Client: My target is Rpo4, an RNA polymerase subunit from Candidatus Woesearchaeota archaeon, or possibly one domain of it: MTTKPKIIEDHEISMVELASEIANIKKRDGELNFRAQKTEEYLSQFIMFKPKDADEIKQKILKLNIPRMKESYIIKILDLMPKSLEELRVIFQSYTITISDDNLKKILDILNEYLPQKKK

My starting design is this minibinder: GSRRERQRRLAEAFLEVFDEVRRRYPGQRVQAFLFEPGYQLSASADELPPADLGARLLRVEFDDEDFEVFVFLSPPPRR

A model of the two together, with the target as the first chain:
Amino acid sequence: MTTKPKIIEDHEISMVELASEIANIKKRDGELNFRAQKTEEYLSQFIMFKPKDADEIKQKILKLNIPRMKESYIIKILDLMPKSLEELRVIFQSYTITISDDNLKKILDILNEYLPQKKK
Amino acid sequence: GSRRERQRRLAEAFLEVFDEVRRRYPGQRVQAFLFEPGYQLSASADELPPADLGARLLRVEFDDEDFEVFVFLSPPPRR
Repeated sequence: MTTKPKIIEDHEISMVELASEIANIKKRDGELNFRAQKTEEYLSQFIMFKPKDADEIKQKILKLNIPRMKESYIIKILDLMPKSLEELRVIFQSYTITISDDNLKKILDILNEYLPQKKK
Repeated sequence: GSRRERQRRLAEAFLEVFDEVRRRYPGQRVQAFLFEPGYQLSASADELPPADLGARLLRVEFDDEDFEVFVFLSPPPRR
């Protein structure tokens, strides 16, 4: 019997996933407490993908089967929303993964499928 | 116990988890949330050094139950 709480798992999630959970609670409970409401408002400044679209992007990138790709890298892509190959390369420069230009282009194409900005 | 007693014990446990999260991620604004059906817990504290944005999901064992705690890490407010 545990009288003291124990954190048994701690893992990264995307800001879209956090916002989605807050939205689900709002729907479940009809309201949010003050702090959760403020967090929802703050996160709205960063969200470029709908929650279901973010999950689809994650699954599509995972299905590319890129060697040494980690879910945490995909989370950074979702949070930072790179718009070019150069921005995407910068994200991966801090990690110990080497990704071919072909795979970077595939990732970028996936992201672009879900962004409404199509000019030219 | 009663529903009220369960909620009080959970709130105390949540604050202990919050304190542990603050120790794990120093120098960041920490906001934590636990969402039980009909019962929402939250806590916030700021730290001064720069911090990056991020979100964590914790699984917490307490009283033979598992709880999810959502954590938002952000830069402290500019003040």

Where does it sit?

Consultant: Its third strand pairs with the target's Lys6 to Ile13 stretch, while other parts meet target helices bearing Leu18, Ile25, Arg35 and Tyr42. All structures and binding effects here are model predictions, not experimental findings.

Client: Binder Ala55, in that strand, touches target Ile13 and Leu18. Is the A55V mutant predicted to be the better binder?

Consultant: Yes, predicted better, so we keep it. Valine holds those contacts and the backbone pairing with Ile13. Its branched side chain probably suits the strand and fills more of this hydrophobic spot.

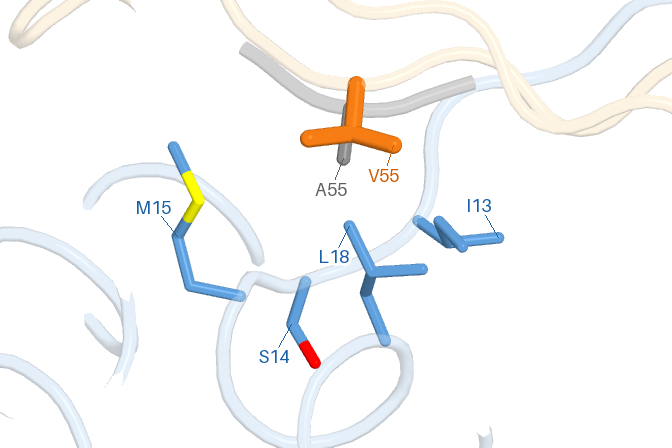
A55V in orange, with the old side chain in gray and target Ile13, Met15 and Leu18 in blue. In every panel, a dashed line is a polar contact in that particular model; the text goes by what most predictions agree on, which may be fewer bonds.

Client: Categorise D46K/V55F. Binder loop residue Asp46 forms a salt bridge with target Arg35, and Val55 touches target Ile13 and Leu18.

Consultant: Predicted affinity-reducing. Lys46 finds no steady partner, while Phe55 also reaches target Met15. The lost bridge or crowding by the ring could be responsible.

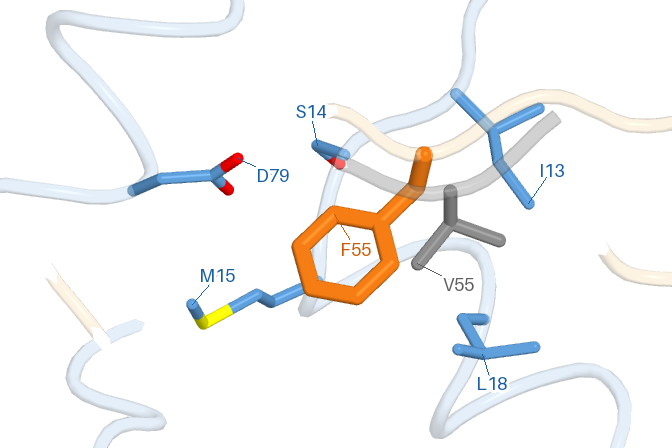
V55F with target Ile13, Met15 and Leu18.

Client: Binder Phe35, in the first strand, rests against target Ile25 and Ala36. Would F35L be a stronger or weaker candidate?

Consultant: Weaker, the predictions suggest. Leucine touches Ile25 but loses Ala36, so the ring seems needed to span them.

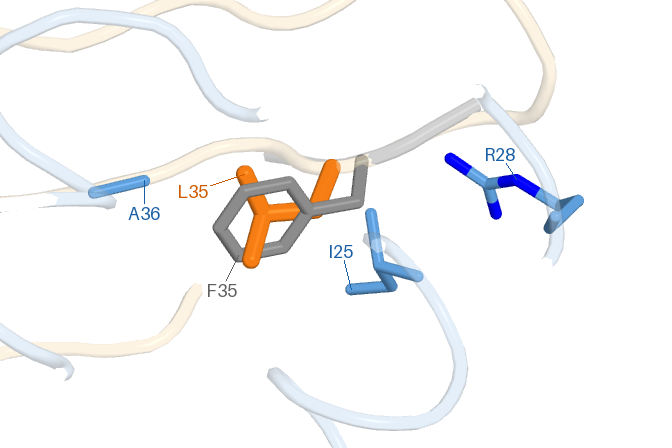
F35L with target Ile25, Arg28 and Ala36.

Client: Binder Leu57, in the third strand, contacts target His11 and Ile13; Phe72, in the fourth, contacts target Leu18, Thr39 and Leu43. Which way does binding move with L57R/F72L?

Consultant: Upward in the predictions, making this the best design so far. Arg57 keeps the backbone pairing and forms salt bridges with target Glu17 and Glu21, while Leu72 retains only Leu18. Matching that acidic patch is a plausible reason, though neither substitution appears alone.

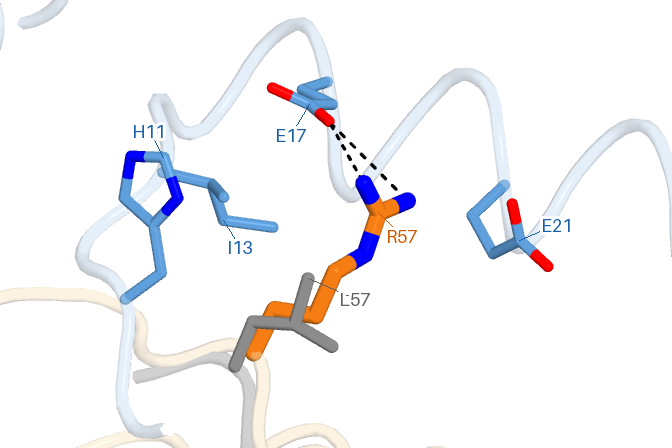
L57R with target His11, Ile13, Glu17 and Glu21.

Client: Binder loop residue Asp52 grazes target Tyr42 and Lys76, Gly54 grazes target Glu12, and Val55 sits against target Ile13 and Leu18. Real talk, is D52I/G54E/V55Q bad news?

Consultant: No, good news: predicted binding rises, and all three carry forward. Ile52 lies against Tyr42 and bonds to it through the backbone. Gln55 adds contact with target Met15 and hydrogen bonds to target Asp79 and the Ile13 backbone. These gains may outweigh Glu54 touching the like-charged Glu12.

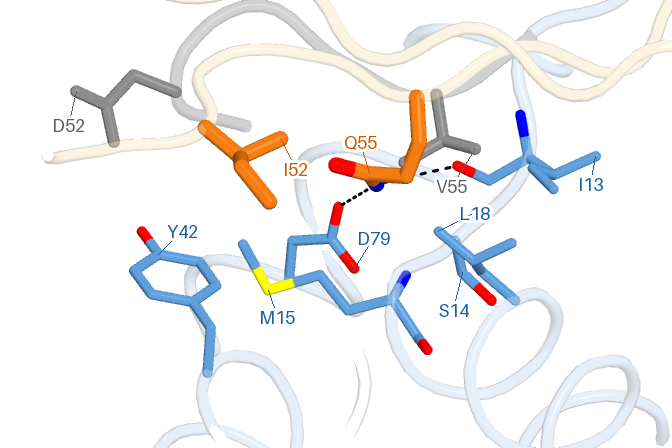
V55Q and D52I with target Ile13, Met15, Tyr42 and Asp79.

Client: Binder Phe33, in the first strand, leans on target Arg35 and Ala36. Is F33L predicted to beat the best design so far?

Consultant: No, predicted comparable, so Phe33 stays. Leucine keeps both partners and adds target Thr39, suggesting the ring is dispensable here.

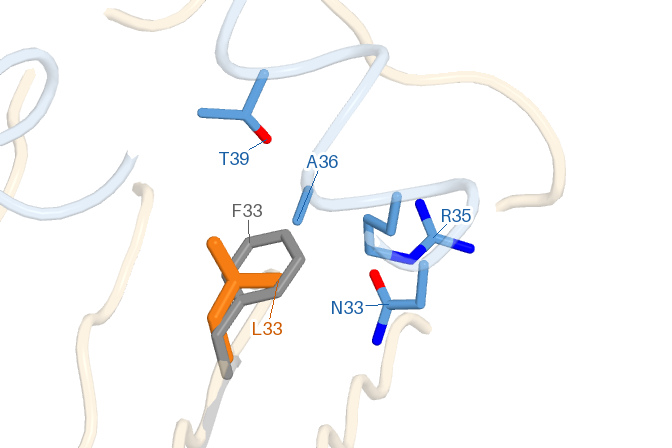
F33L with target Arg35, Ala36 and Thr39.

Client: Binder Leu41, in the second strand, skims target Asn33, and Gln55 bonds to target Ile13 and Asp79. How would you categorise L41F/Q55V?

Consultant: Affinity-neutral, as modelled, and not adopted. Phe41 has no lasting contact. Val55 keeps the strand pairing and hydrophobic contact with Ile13 and Leu18, so glutamine's extra bonds may be optional.

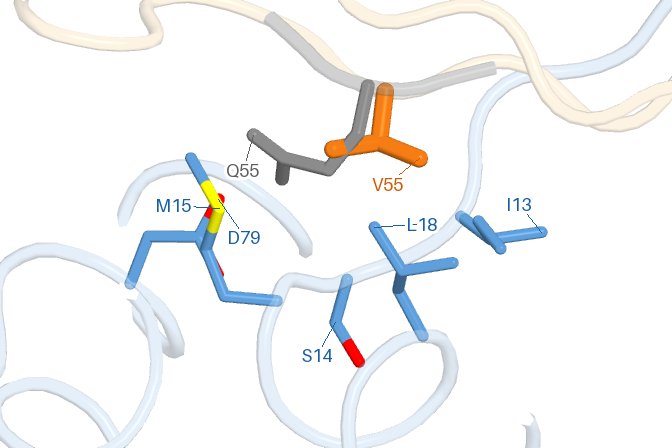
Q55V with target Ile13, Leu18 and Asp79.

Client: Binder Arg24, on the helix, makes a salt bridge with target Asp10. Is R24M stronger or weaker?

Consultant: Neither; it seems equivalent in the predictions, and Arg24 stays. Methionine only brushes target Ile7 and Asp10. The bridge may matter little because binder Arg56 also pairs with Asp10.

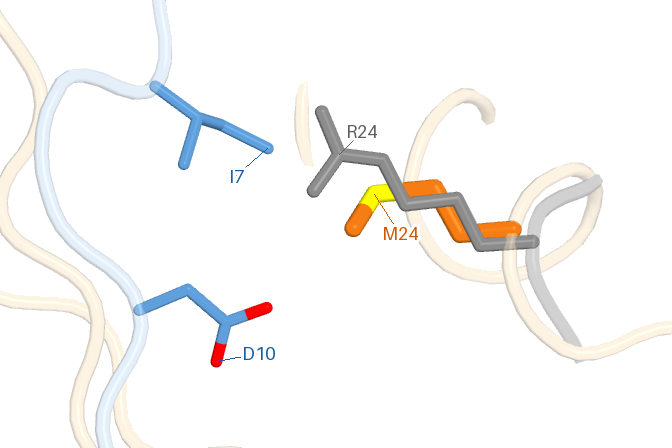
R24M with target Ile7 and Asp10.

Client: Binder Gln55 bonds to target Ile13 and Asp79, and Arg57 to target Glu17 and Glu21. What direction does Q55L/R57I take?

Consultant: Downward: predicted binding deteriorates. Both keep their backbone pairing and hydrophobic contacts, but lose their side-chain bonds. The missing salt bridges are a likely cost, though Leu55 may contribute.

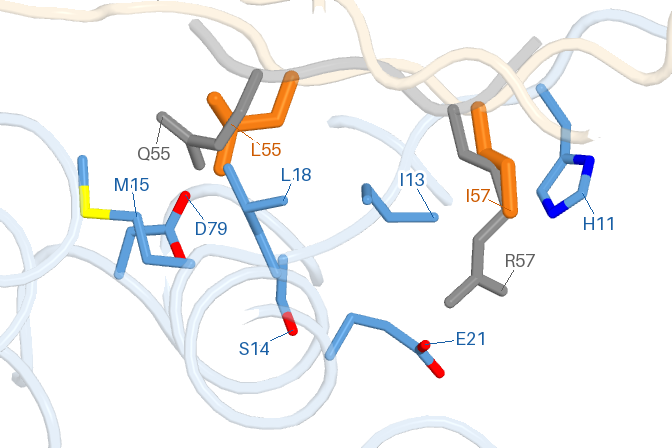
Q55L and R57I with target Ile13, Glu21 and Asp79.

Client: Binder Ala13, on the helix, touches target Pro5; loop residue Leu48 touches target Arg35 and Lys38; Gln55 reaches target Asp79. Is A13I/L48W/Q55L bad news?

Consultant: Yes, predicted binding suffers. Ile13 of the binder still meets Pro5, Trp48 trades Arg35 for target Thr39 and Tyr42, and Leu55 loses Asp79. Since valine is tolerated at 55 without that bond, leucine's shape or the added bulk elsewhere may be the trouble.

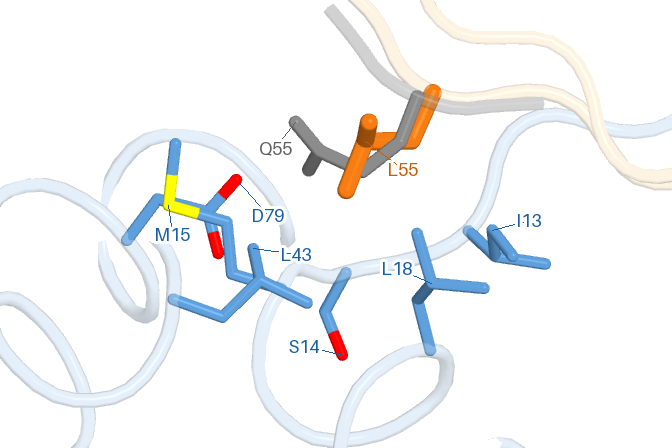
Q55L with target Ile13, Met15, Leu18 and Asp79.

Client: Binder loop residue Ala51 makes only glancing contact with target Tyr42. Is A51G predicted to be better?

Consultant: No, predicted comparable, so Ala51 remains. Glycine bonds to Tyr42 through its backbone, and binder Ile52 gains hydrophobic contacts. Extra loop flexibility might offset those gains.

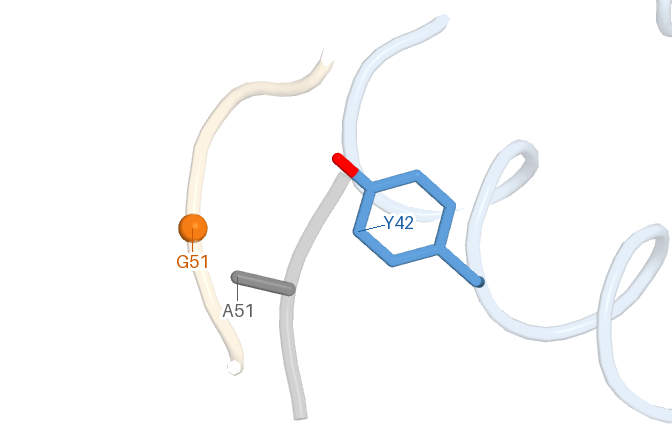
A51G with target Tyr42.

Client: Categorise R24I/F33Q. Binder Arg24 pairs with target Asp10, and Phe33 covers target Arg35 and Ala36.

Consultant: Predicted affinity-neutral, and not kept. Ile24 just skims target Ile7. Gln33 holds Ala36 and hydrogen-bonds to target Thr39, perhaps making up for the lost ring contact.

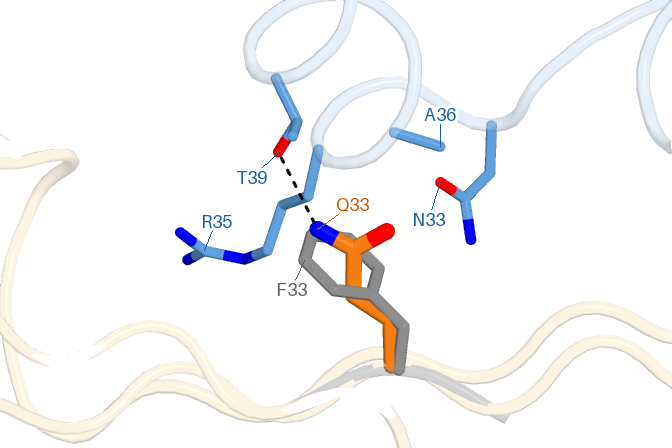
F33Q with target Arg35, Ala36 and Thr39.

Client: Binder Ile52 lies against target Tyr42, and Gln55 bonds to target Ile13 and Asp79. Would I52A/Q55V be stronger or weaker?

Consultant: Neither, by prediction, so nothing changes. Ala52 keeps the backbone bond to Tyr42, and Val55 its contact with Ile13 and target Leu18. Binder Pro50 now meets Tyr42, possibly standing in for the isoleucine.

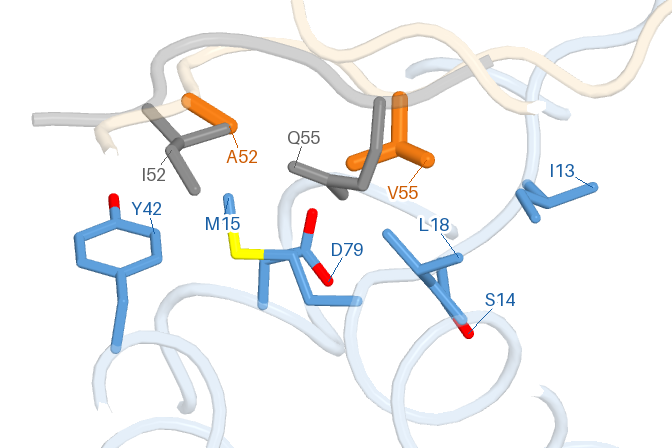
Q55V and I52A with target Ile13, Leu18, Tyr42 and Asp79.

Client: Binder Pro50, in the same loop, hardly reaches target Tyr42. Which way does P50K move binding?

Consultant: No directional change is predicted, and Pro50 stays. Lysine is just as marginal there, which probably explains it.

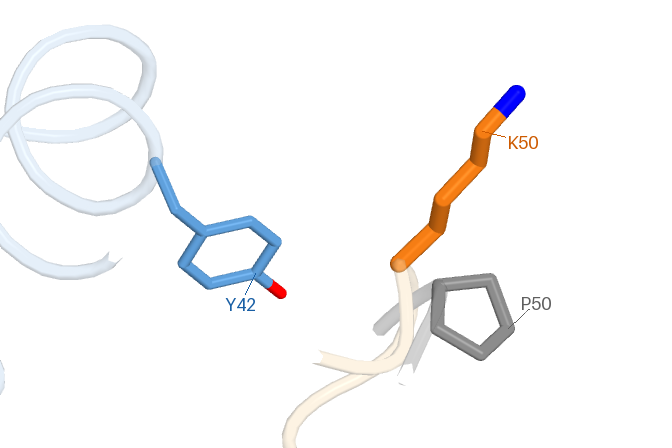
P50K with target Tyr42.

Client: Binder loop residue Pro37 touches target Arg28, and Ser44, in the second strand, grazes target Arg35. Honestly, is P37E/S44W bad news?

Consultant: No, it's neutral news for predicted binding, and we keep neither. Glu37 touches Arg28 without forming a salt bridge, and Trp44 rests on Arg35. Added contact with these flexible side chains may be worth little.

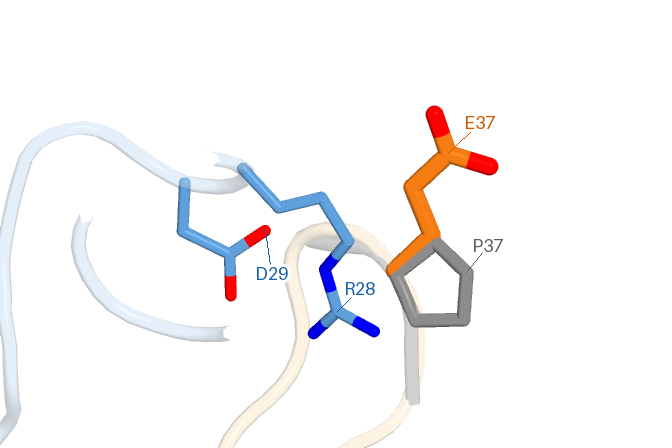
P37E with target Arg28 and Asp29.

Client: Binder Arg24 pairs with target Asp10, Phe33 touches target Arg35 and Ala36, and Arg59, in the third strand, forms a salt bridge with target Glu9. Is R24H/F33H/R59S predicted to be better?

Consultant: No, predicted comparable, so it is set aside. His24 has no stable contact, while His33 keeps both partners and bonds to target Thr39. Ser59 loses the bridge but retains backbone pairing with target Ile8 and Glu9, which is probably what counts there.

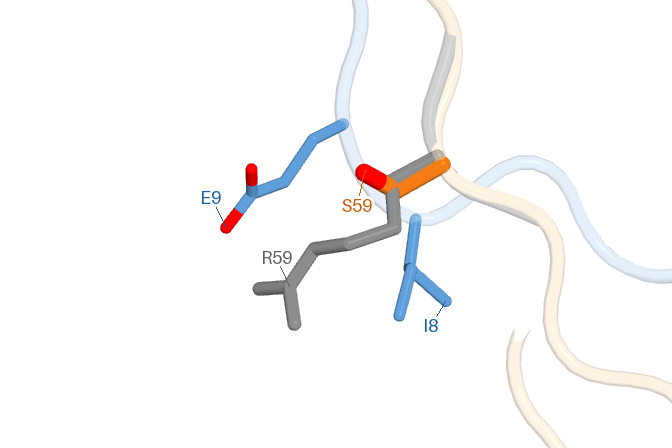
R59S with target Ile8 and Glu9.

Client: Binder Gln31, in the first strand, skims target Arg35. Gln40, in the second, bonds to target Asp29 and the backbone of Glu31 and Asn33. Gln55 reaches target Asp79. Categorise Q31Y/Q40S/Q55L.

Consultant: Predicted affinity-reducing. Tyr31 settles against Arg35, but Ser40 seems too short to sustain the hydrogen-bond network, and Leu55 again loses Asp79. Every mutant carrying Leu55 fares worse, though always alongside other substitutions, so the blame remains uncertain.

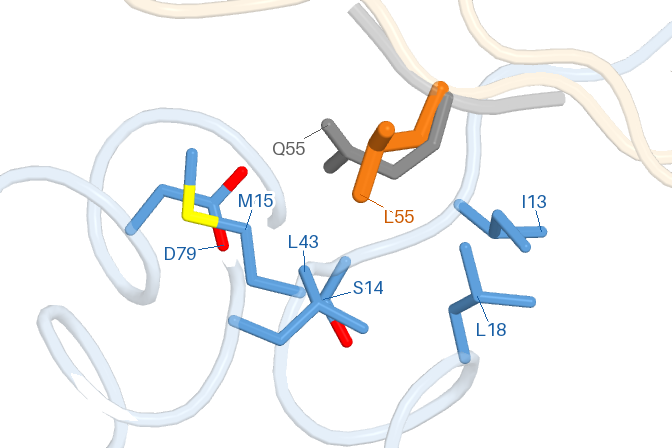
Q55L with target Ile13, Met15, Leu18 and Asp79.

Client: Binder Glu61, in the third strand, pairs its backbone with target Lys6 and touches target Ile8. Is E61L stronger or weaker?

Consultant: Neither; the predictions make it equivalent, and Glu61 stays. Leucine preserves both interactions, so the charge appears unimportant.

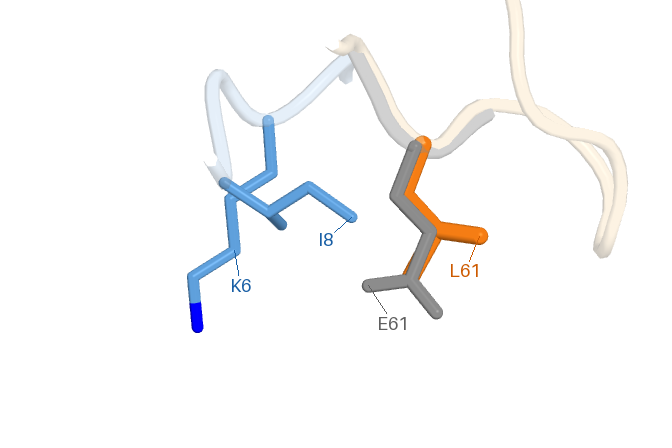
E61L with target Lys6 and Ile8.

Client: Which design comes out best overall?

Consultant: The one carrying D52I/G54E/A55Q/L57R/F72L relative to the start. It is predicted to bind far better than the starting design, with a confidently modelled interface: GSRRERQRRLAEAFLEVFDEVRRRYPGQRVQAFLFEPGYQLSASADELPPAILEQRRLRVEFDDEDFEVFVLLSPPPRR

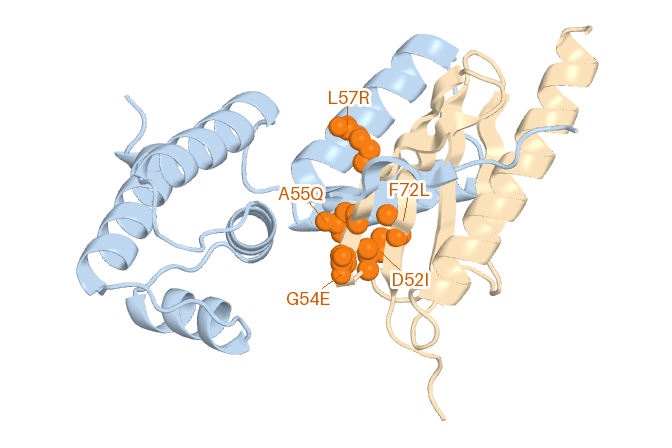
The final complex, with the target pale blue, the binder pale orange and side chains that differ from the start as orange spheres.

Client: What does this target want from a binder?

Consultant: The predictions favor a strand whose backbone, at binder positions 55, 57, 59 and 61, pairs with the target from Lys6 to Ile13. They favor glutamine or valine at 55, against target Ile13 and Leu18, and phenylalanine at 35, spanning target Ile25 and Ala36. Arginine at 57, facing target Glu17 and Glu21, and glutamine at 40, bonding to the target around Asp29 to Asn33, also look valuable, although that evidence comes from combined substitutions.

Binder positions 24, 33, 50, 51, 59 and 61 tolerate the replacements tried, and isoleucine or alanine serves at 52, beside target Tyr42. The predictions argue against leucine at 35 and, less certainly, against leucine or phenylalanine at 55, a hydrophobic residue at 57, serine at 40, lysine at 46, or added bulk at 13 and 48.